How does an antibody grip a surface that mixes charged side chains, exposed backbone and hydrophobic patches? This site on a YbaK/aminoacyl-tRNA synthetase-associated domain-containing protein from Weissella has all three, and any polar group taken away from water needs a new partner.

Target: MSLVAGTVVFTRGDQSFFLVTEQAPRARFYTVKMHKHKNETALGSLLTGFKSDLGLSIENLRLSELAVWHDASLQVGPISLFTFTPVNIEAIDFERLHAVGLAFMNARDVRELLKSVDMTAVAGFDEGKH

Starting antibody Fv: VH: QVELVQSGAEVKKPGESLKISCKGSGYTSRIAAVGWVRQAPGKGLEWMGIIFPSNGDIRYSPSFQGQVTISADKSISTAYLQWSSLKASDTAMYYCATKLLGEYVLKYWGQGTLVTVSS VL: DIALTQPASVSGSPGQSITISCTGTSSVNIEDLYVSWYQQHPGKAPKLMIYDDDERPSGVSNRFSGSKSGNTASLTISGLQAEDEADYYCSSFDDDSYKAVFGGGTKLTVL

Predicted complex (target, then binder):
Amino acid sequence: MSLVAGTVVFTRGDQSFFLVTEQAPRARFYTVKMHKHKNETALGSLLTGFKSDLGLSIENLRLSELAVWHDASLQVGPISLFTFTPVNIEAIDFERLHAVGLAFMNARDVRELLKSVDMTAVAGFDEGKH
Amino acid sequence: QVELVQSGAEVKKPGESLKISCKGSGYTSRIAAVGWVRQAPGKGLEWMGIIFPSNGDIRYSPSFQGQVTISADKSISTAYLQWSSLKASDTAMYYCATKLLGEYVLKYWGQGTLVTVSS
Amino acid sequence: DIALTQPASVSGSPGQSITISCTGTSSVNIEDLYVSWYQQHPGKAPKLMIYDDDERPSGVSNRFSGSKSGNTASLTISGLQAEDEADYYCSSFDDDSYKAVFGGGTKLTVL
């Protein structure tokens, strides 16, 4: 209830790449505490974190899908996962993301993470099961 | 875990400049921002401002806007607080504290830097 | 300025429970914000005891608990011990302005 997650997905060739944390013991999605202000939404909280924590340009992100993420390792309840696609992949500052412990990883390298997502409409998540 | 180590105590005269530092170690990639807190002798905790190195954003408390400069050097995981001209009223303990990614709490604190300004 | 109201002092005997209150002022309503509590011994940096209203960091005794009802947060210390004698600050970190606000602090004396 108090957390919301987000990721950015792009495709290169037939492979999908997901924005994830490089934290041990395994990659995770970026999460924020939800703002409790009356006028703040889950999406609003996430976009604020994308801008402030990660330095992502909100204008370069297009909301794609909403999914549910089940992080069994932390015994946290289901987390809403917002998926974005970049308008211009070349405008993303990969070095800034890496400096705060985030990277784009091939779906093949994060299969276990992708299996923890209950998703019906995001094609890239199925690559972790192939 | 994150550890924050601040530069040592300073004894200065009014009008002098000063730059103190706060260096992080450990899981420093989880640090989203570094804040600064003042505590005058015998007084409570007072918010000064915060820097987000990933986007270059710096936000000052109104009481400290124009009075201090907050900066950071990401290549060495270090944040700075500086004065161009110290006043006797700047005598205080100064703490740095970190906000981690996606959290809204000052979780890890430095040991503090005592600044004494007297003529 | 002080943005959150705390009693200036509280006291208790070893083994007792005490509660320290923290109430939002006209400038800060904490009902919709996350509240944290810090313990500060003389000459030491503040130590986080409670965050997100009622969560304890790893390594903090379960004798410390937090709660919030409306615009008032509470820190409860059960089984008081001599080492609990310290100053206690409530705080809220505004996730919109990225501004921390602090209470004026409460001196806990263990008699």
């Amino acid at each position: 209830m108090s957390l919301v997650a987000g990721t950015v997905v792009f495709t290169r060739g037939d492979q999908s790449f997901f924005l994830v944390t490089e934290q041990a013991p395994r990659a995770r999605f970026y999460t924020v505490k939800m703002h409790k202000h009356k006028n703040e939404t889950a999406l609003g909280s996430l976009l604020t974190g994308f801008k402030s924590d990660l330095g992502l340009s909100i204008e370069n992100l297009r909301l794609s899908e909403l999914a549910v993420w089940h992080d069994a390792s932390l015994q946290v309840g289901p987390i809403s996962l917002f998926t974005f696609t970049p308008v211009n992949i070349e405008a993303i500052d990969f070095e800034r993301l890496h400096a705060v412990g985030l990277a784009f990883m091939n779906a093949r390298d994060v299969r276990e993470l992708l299996k923890s997502v209950d998703m019906t409409a995001v094609a890239g998540f199925d690559e972790g099961k192939h | 875990q994150v550890e924050l180590v601040q530069s040592g105590a300073e004894v200065k005269k009014p009008g002098e400049s000063l730059k103190i530092s706060c260096k992080g170690s450990g899981y420093t990639s989880r640090i989203a921002a570094v804040g600064w807190v003042r505590q005058a002798p015998g007084k409570g905790l007072e918010w000064m401002g915060i820097i987000f190195p990933s986007n270059g954003d710096i936000r000052y408390s109104p009481s400290f806007q124009g009075q201090v400069t907050i900066s950071a050097d990401k290549s060495i995981s270090t944040a700075y607080l500086q004065w161009s001209s110290l006043k006797a009223s700047d005598t205080a303990m100064y703490y740095c504290a970190t906000k981690l990614l996606g959290e809204y709490v000052l979780k890890y604190w430095g040991q503090g830097t005592l600044v004494t300004v007297s003529s | 300025d002080i943005a959150l109201t705390q009693p200036a002092s509280v006291s208790g005997s070893p083994g007792q429970s005490i509660t320290i209150s923290c109430t939002g002022t006209s400038s800060v309503n904490i009902e919709d914000l996350y509240v944290s509590w810090y313990q500060q011994h003389p000459g030491k940096a503040p130590k986080l005891m409670i965050y997100d209203d009622d969560e304890r960091p790893s390594g903090v005794s379960n004798r410390f608990s937090g709660s919030k009802s409306g615009n008032t947060a509470s820190l409860t210390i059960s089984g008081l011990q001599a080492e609990d004698e310290a100053d206690y600050y409530c705080s809220s970190f505004d996730d919109d302005s990225y501004k921390a606000v602090f209470g004026g602090g409460t001196k806990l004396t263990v008699l």

Every structure and effect on binding here comes from computation, not experiment. Numbering is sequential along each chain. Antibody positions are marked heavy-chain or light-chain, and all other numbered residues are the target's.

At the outset, heavy-chain Lys99 forms a salt bridge with Asp53, while the light chain meets Lys33, His35, Lys36 and His37. Each mutant is built from the parent, the best design so far, and compared with it.

Heavy-chain Leu101 rests on Asp53 and Val100, and heavy-chain Tyr104 on Lys33 and His35. Is binding preserved with L101F and Y104G, both in CDR-H3?

Result: No, predicted binding is greatly reduced, and no reliable complex emerges. Phenylalanine may crowd its neighbours, while glycine removes an aromatic ring and may loosen the loop.

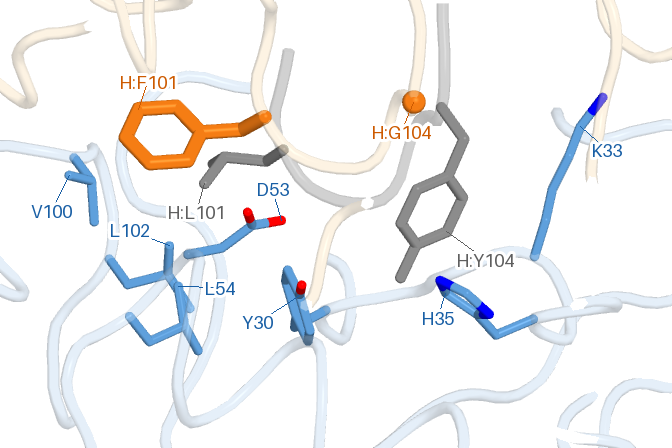
Heavy-chain L101F and Y104G near Lys33, His35, Asp53 and Val100, with old side chains gray, new ones orange and target residues blue. Only one of the repeated predictions is pictured each time, with dashes for its possible hydrogen bonds; the text follows the consensus of the predictions, so the two can differ.

Heavy-chain Ser54 hydrogen-bonds to the Asp53 backbone and, through its own backbone, to Arg96. Where does heavy-chain S54V with L101R land relative to the parent?

Result: Far below it in the prediction, with no dependable placement. Arginine may be costly to bury beside Val100, though valine could share the blame.

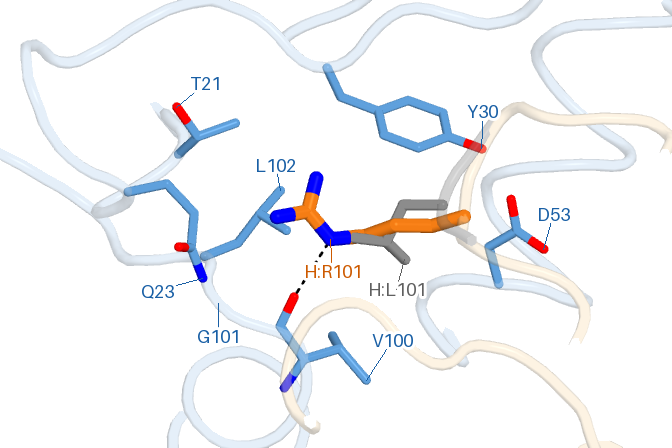
Heavy-chain L101R near Tyr30, Asp53 and Val100.

Heavy-chain Phe52 lies against Ser52. Would heavy-chain F52L with S54V, both in CDR-H2, help or hurt?

Result: Hurt, by prediction. Valine reaches Asp53, Leu54 and Val100, but leucine only grazes Ser52, suggesting that the new packing cannot replace the original fit.

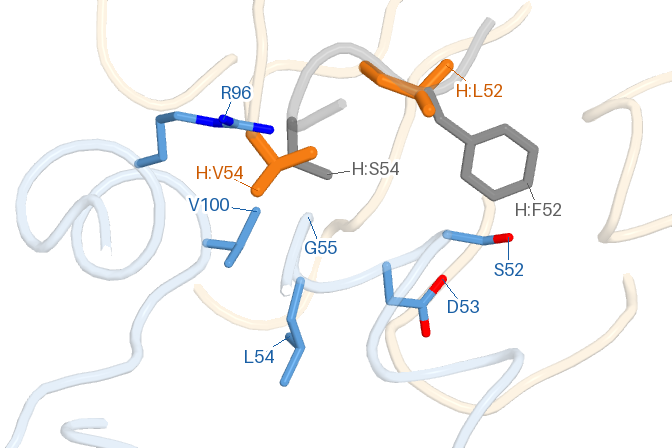
Heavy-chain F52L and S54V near Ser52, Asp53 and Val100.

Heavy-chain Asn55 hydrogen-bonds to the Lys51 backbone. Is binding preserved with heavy-chain N55D and L101Q, which replaces the leucine beside Val100?

Result: Preserved and improved in the prediction, making this the parent. Aspartate forms a salt bridge with Lys51, and glutamine hydrogen-bonds to the Val100 backbone while still touching Asp53. Either polar pairing could explain the gain.

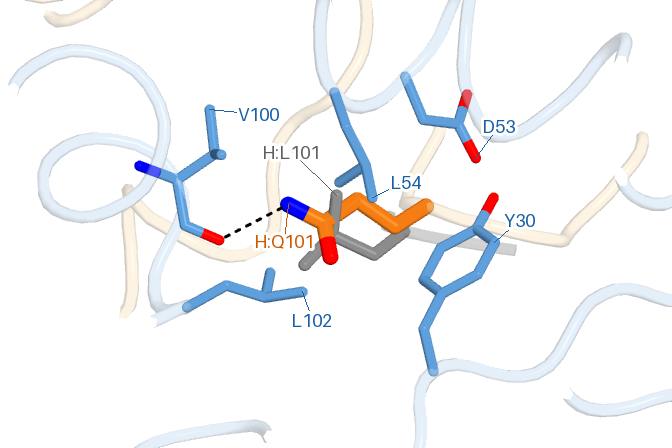
Heavy-chain L101Q near Asp53, Leu54 and Val100.

Heavy-chain Ser54 now also touches Leu54, and light-chain Tyr34 hydrogen-bonds to the Met34 backbone. Where does heavy-chain S54I with light-chain Y34W land?

Result: Far below the parent, as modelled. Tryptophan keeps the Met34 bond, but isoleucine trades serine's interactions for packing against Gly55, Arg96 and Val100. Its branched bulk may displace the loop.

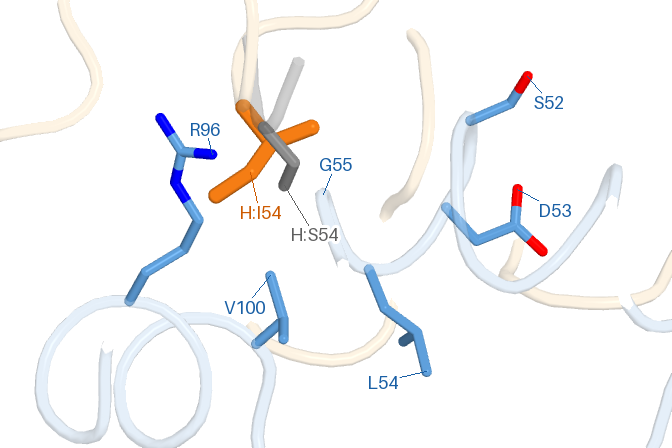
Heavy-chain S54I near Gly55, Arg96 and Val100.

Would heavy-chain S54V and Q101L, replacing the side chains bonded to the Asp53 and Val100 backbones, help or hurt?

Result: Hurt predicted binding badly. Both new residues touch Val100, but both bonds disappear. Valine may be too bulky, and leucine cannot satisfy a polar backbone group.

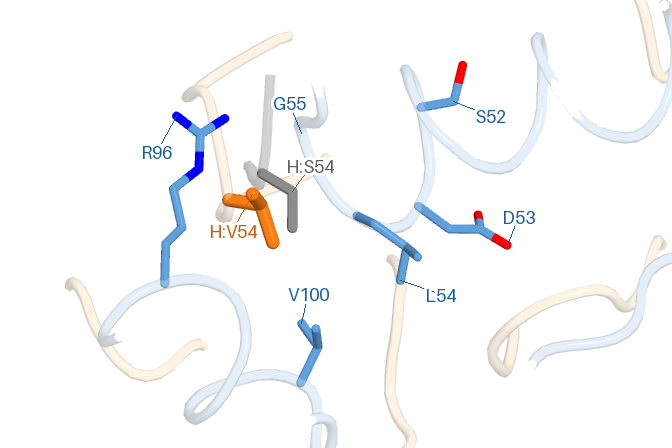
Heavy-chain S54V near Leu54, Arg96 and Val100.

Heavy-chain Ser29 touches Val100, and light-chain Asp52 forms a salt bridge with Lys33. Is binding preserved with heavy-chain S29R and light-chain D52Y?

Result: Preserved and predicted to improve, so both mutations carry forward. Arginine pairs with Glu22 and lies along Ala99, Val100 and Gly101. Tyrosine rests against Lys33, whose charge light-chain Glu55 now meets. The gain plausibly comes from extending the interface without stranding that lysine.

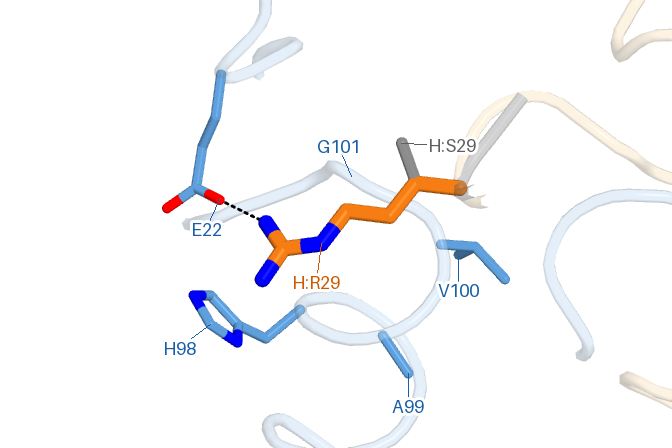
Heavy-chain S29R near Glu22, Ala99, Val100 and Gly101.

Heavy-chain Asp55 pairs with Lys51, and the serine before it touches Leu54. Where does heavy-chain S54V with D55E land?

Result: Far below the parent in predicted binding. Glutamate touches Lys51 without the salt bridge, and valine loses the Arg96 hydrogen bond. Matching charge apparently needs matching geometry too.

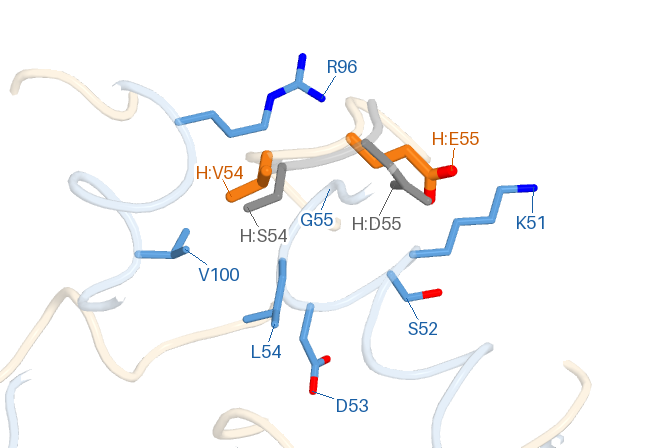
Heavy-chain S54V and D55E near Lys51, Arg96 and Val100.

Heavy-chain Gln101 bonds to the Val100 backbone, while light-chain Tyr98 skims Thr48 and Ser52. Would heavy-chain Q101L with light-chain Y98K help or hurt?

Result: Hurt, by a large computed margin. Lysine hardly reaches Ser52, leucine again forfeits the backbone bond, and neighbouring packing on Ser52 and Asp53 is lost. Glutamine's amide probably matters, though it is never tested alone.

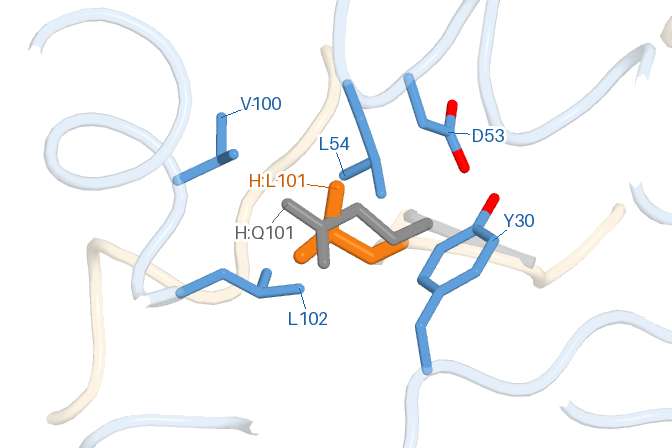
Heavy-chain Q101L near Asp53, Leu54 and Val100.

Light-chain Tyr52 lies against Lys33, and light-chain Asp53 pairs with Lys36. Is binding preserved with Y52L and D53P in this loop?

Result: No, it falls sharply in the prediction, leaving no trustworthy arrangement to inspect. Proline removes a charge and may distort CDR-L2, while leucine offers no flat ring.

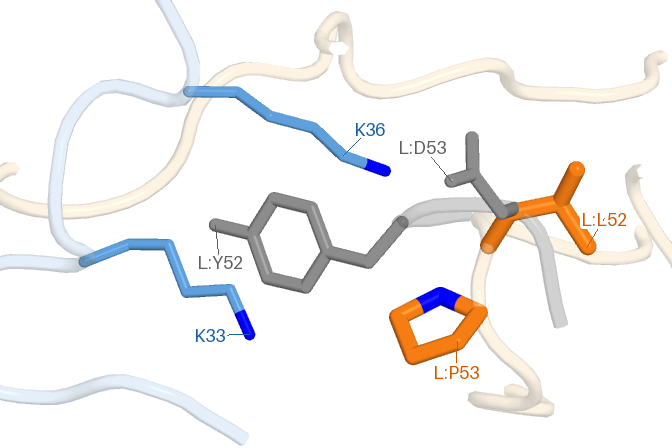
Light-chain Y52L and D53P near Lys33 and Lys36, overlaid on the parent's pose.

Heavy-chain Arg29 pairs with Glu22, whereas heavy-chain Arg30 only brushes Gln23. Where does the mutant with R29S and R30L land?

Result: Far below the parent, as computed. Serine keeps only the Val100 contact, and leucine remains marginal. Losing arginine's salt bridge and long packing surface is the likely cost.

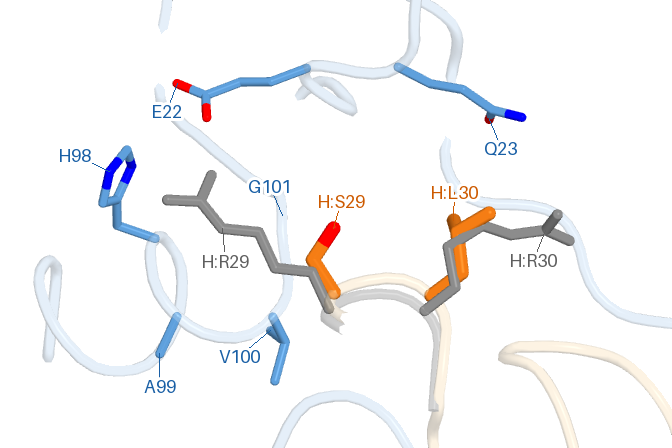
Heavy-chain R29S and R30L near Glu22, Gln23 and Val100.

The backbone of heavy-chain Gly102 hydrogen-bonds to Asp53 and the Lys33 backbone, while light-chain Leu33 grazes Lys36 and His37. Would heavy-chain G102A with light-chain L33Y help or hurt?

Result: Hurt severely in the prediction, with no convincing complex. So close a backbone approach may leave no room for a methyl group, although tyrosine could also interfere.

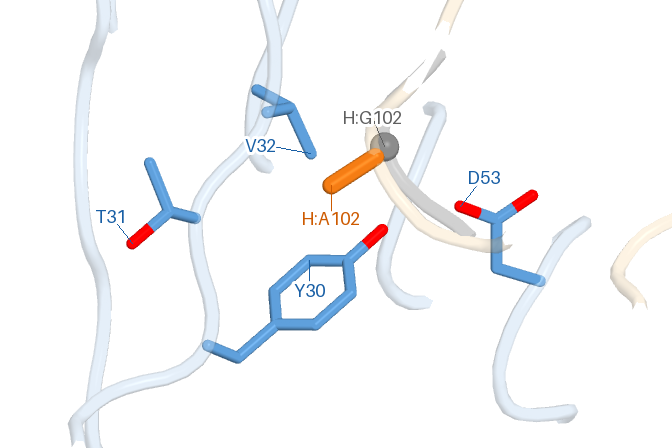
Heavy-chain G102A near Thr31, Val32 and Asp53, overlaid on the parent's pose.

Light-chain Asp32 touches Lys38, and light-chain Asp94 hydrogen-bonds to His37. Is binding preserved with D32E and D94T?

Result: Yes, predicted binding is essentially preserved, and the parent stays. Glutamate skims Lys36 and His37, and threonine makes no lasting contact, suggesting that the original interactions contribute little.

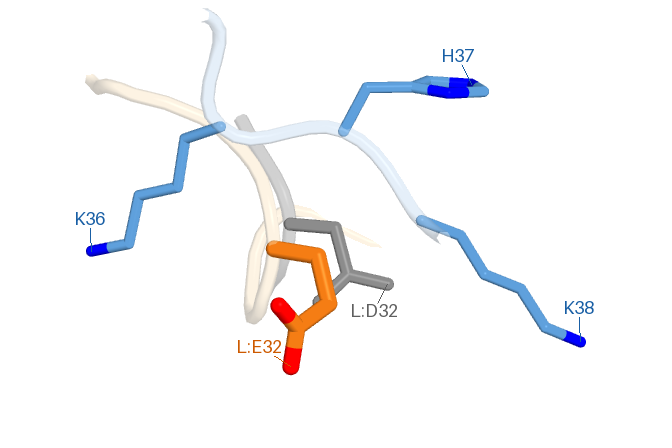
Light-chain D32E near Lys36, His37 and Lys38.

Heavy-chain Tyr104 contacts Lys33 and His35, and light-chain Tyr34 contacts Lys33, Met34 and Lys36. Where does the mutant with Y104R and Y34R land?

Result: Far below the parent, by prediction. Both arginines pair with Glu40, but the antibody shifts and light-chain Asp53 loses Lys36. The new salt bridges seem to come at the expense of overall fit.

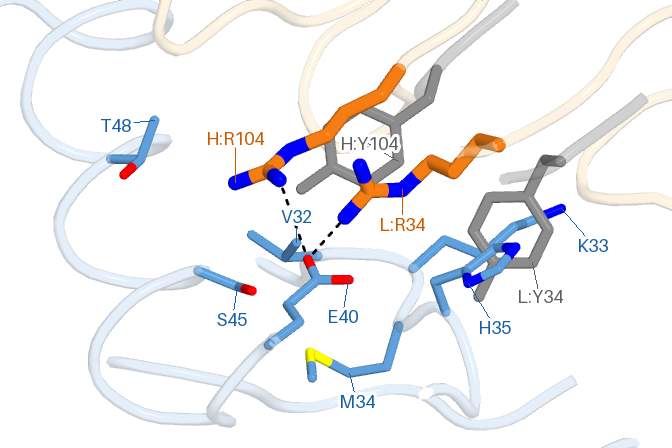
Heavy-chain Y104R and light-chain Y34R near Lys33, His35 and Glu40.

Heavy-chain Ala32 sits against Asp53, and light-chain Asp96 lies near the similarly charged Glu40. Would heavy-chain A32K with light-chain D96L help or hurt?

Result: Hurt greatly, as modelled, with no well-defined complex. Both charge changes look attractive, but lysine probably cannot fit into alanine's space, and Asp53 already has a partner.

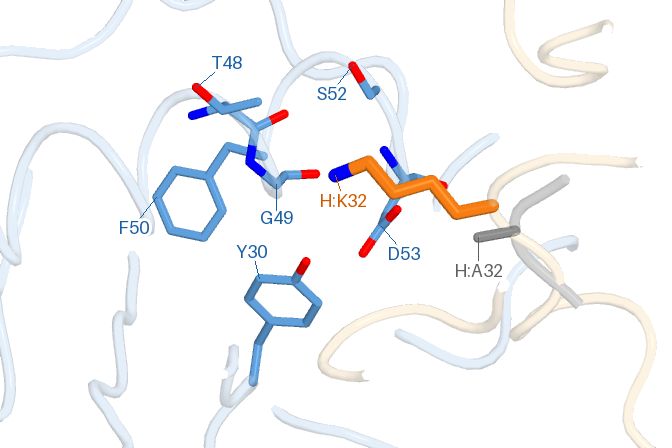
Heavy-chain A32K near Ser52 and Asp53, overlaid on the parent's pose.

Heavy-chain Ser54 and light-chain Tyr34 hydrogen-bond to the Asp53 and Met34 backbones, respectively. Is binding preserved with S54A and Y34S?

Result: Preserved and improved in the prediction, and both mutations are kept. Those bonds go, but alanine retains the Leu54 and Arg96 contacts, the new serine hydrogen-bonds to His35, and light-chain Tyr52 bonds to the Lys33 backbone. Small size, more than a hydroxyl, therefore seems to matter at heavy-chain position 54, though neither mutation can claim the gain alone.

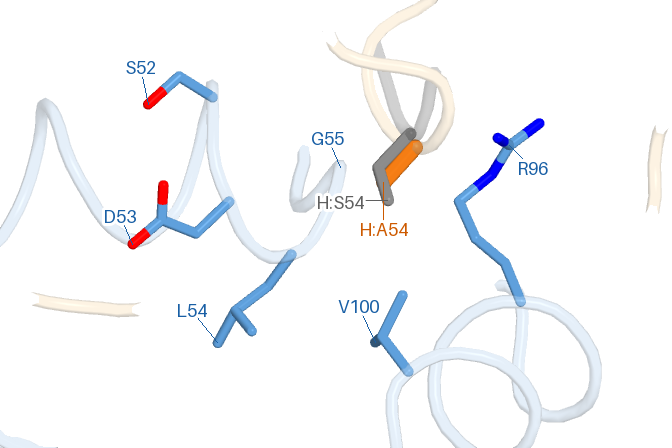
Heavy-chain S54A near Asp53, Leu54 and Arg96.

The best design carries heavy-chain S29R, S54A, N55D and L101Q with light-chain Y34S and D52Y. Its interface is confidently modelled, and its predicted binding is far better than at the start.

Final sequence: VH: QVELVQSGAEVKKPGESLKISCKGSGYTRRIAAVGWVRQAPGKGLEWMGIIFPADGDIRYSPSFQGQVTISADKSISTAYLQWSSLKASDTAMYYCATKLQGEYVLKYWGQGTLVTVSS VL: DIALTQPASVSGSPGQSITISCTGTSSVNIEDLSVSWYQQHPGKAPKLMIYYDDERPSGVSNRFSGSKSGNTASLTISGLQAEDEADYYCSSFDDDSYKAVFGGGTKLTVL

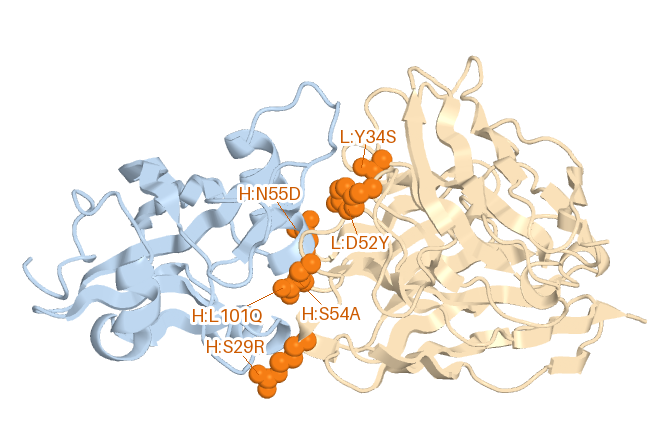
The final complex, with the target pale blue, the antibody pale orange and mutated side chains as orange spheres.

What, then, does this target want? Around Asp53, the predictions favor a close heavy-chain fit: lysine at 99 for the salt bridge, alanine at 32 and glycine at 102 for a near approach, and glutamine at 101 for the Val100 backbone. Nearby, they favor heavy-chain Arg29 facing Glu22, heavy-chain Asp55 facing Lys51, and a small residue at heavy-chain 54. In the light chain, they favor tyrosine at 52 against Lys33, serine at 34 beside His35, and acidic partners for Lys33, Lys36 and Lys38.

They disfavor branched side chains at heavy-chain 54, added bulk at heavy-chain 32 or 102, proline at light-chain 53, and charge pairs that move the whole antibody. Because the mutations come in pairs, each single-position preference remains an inference.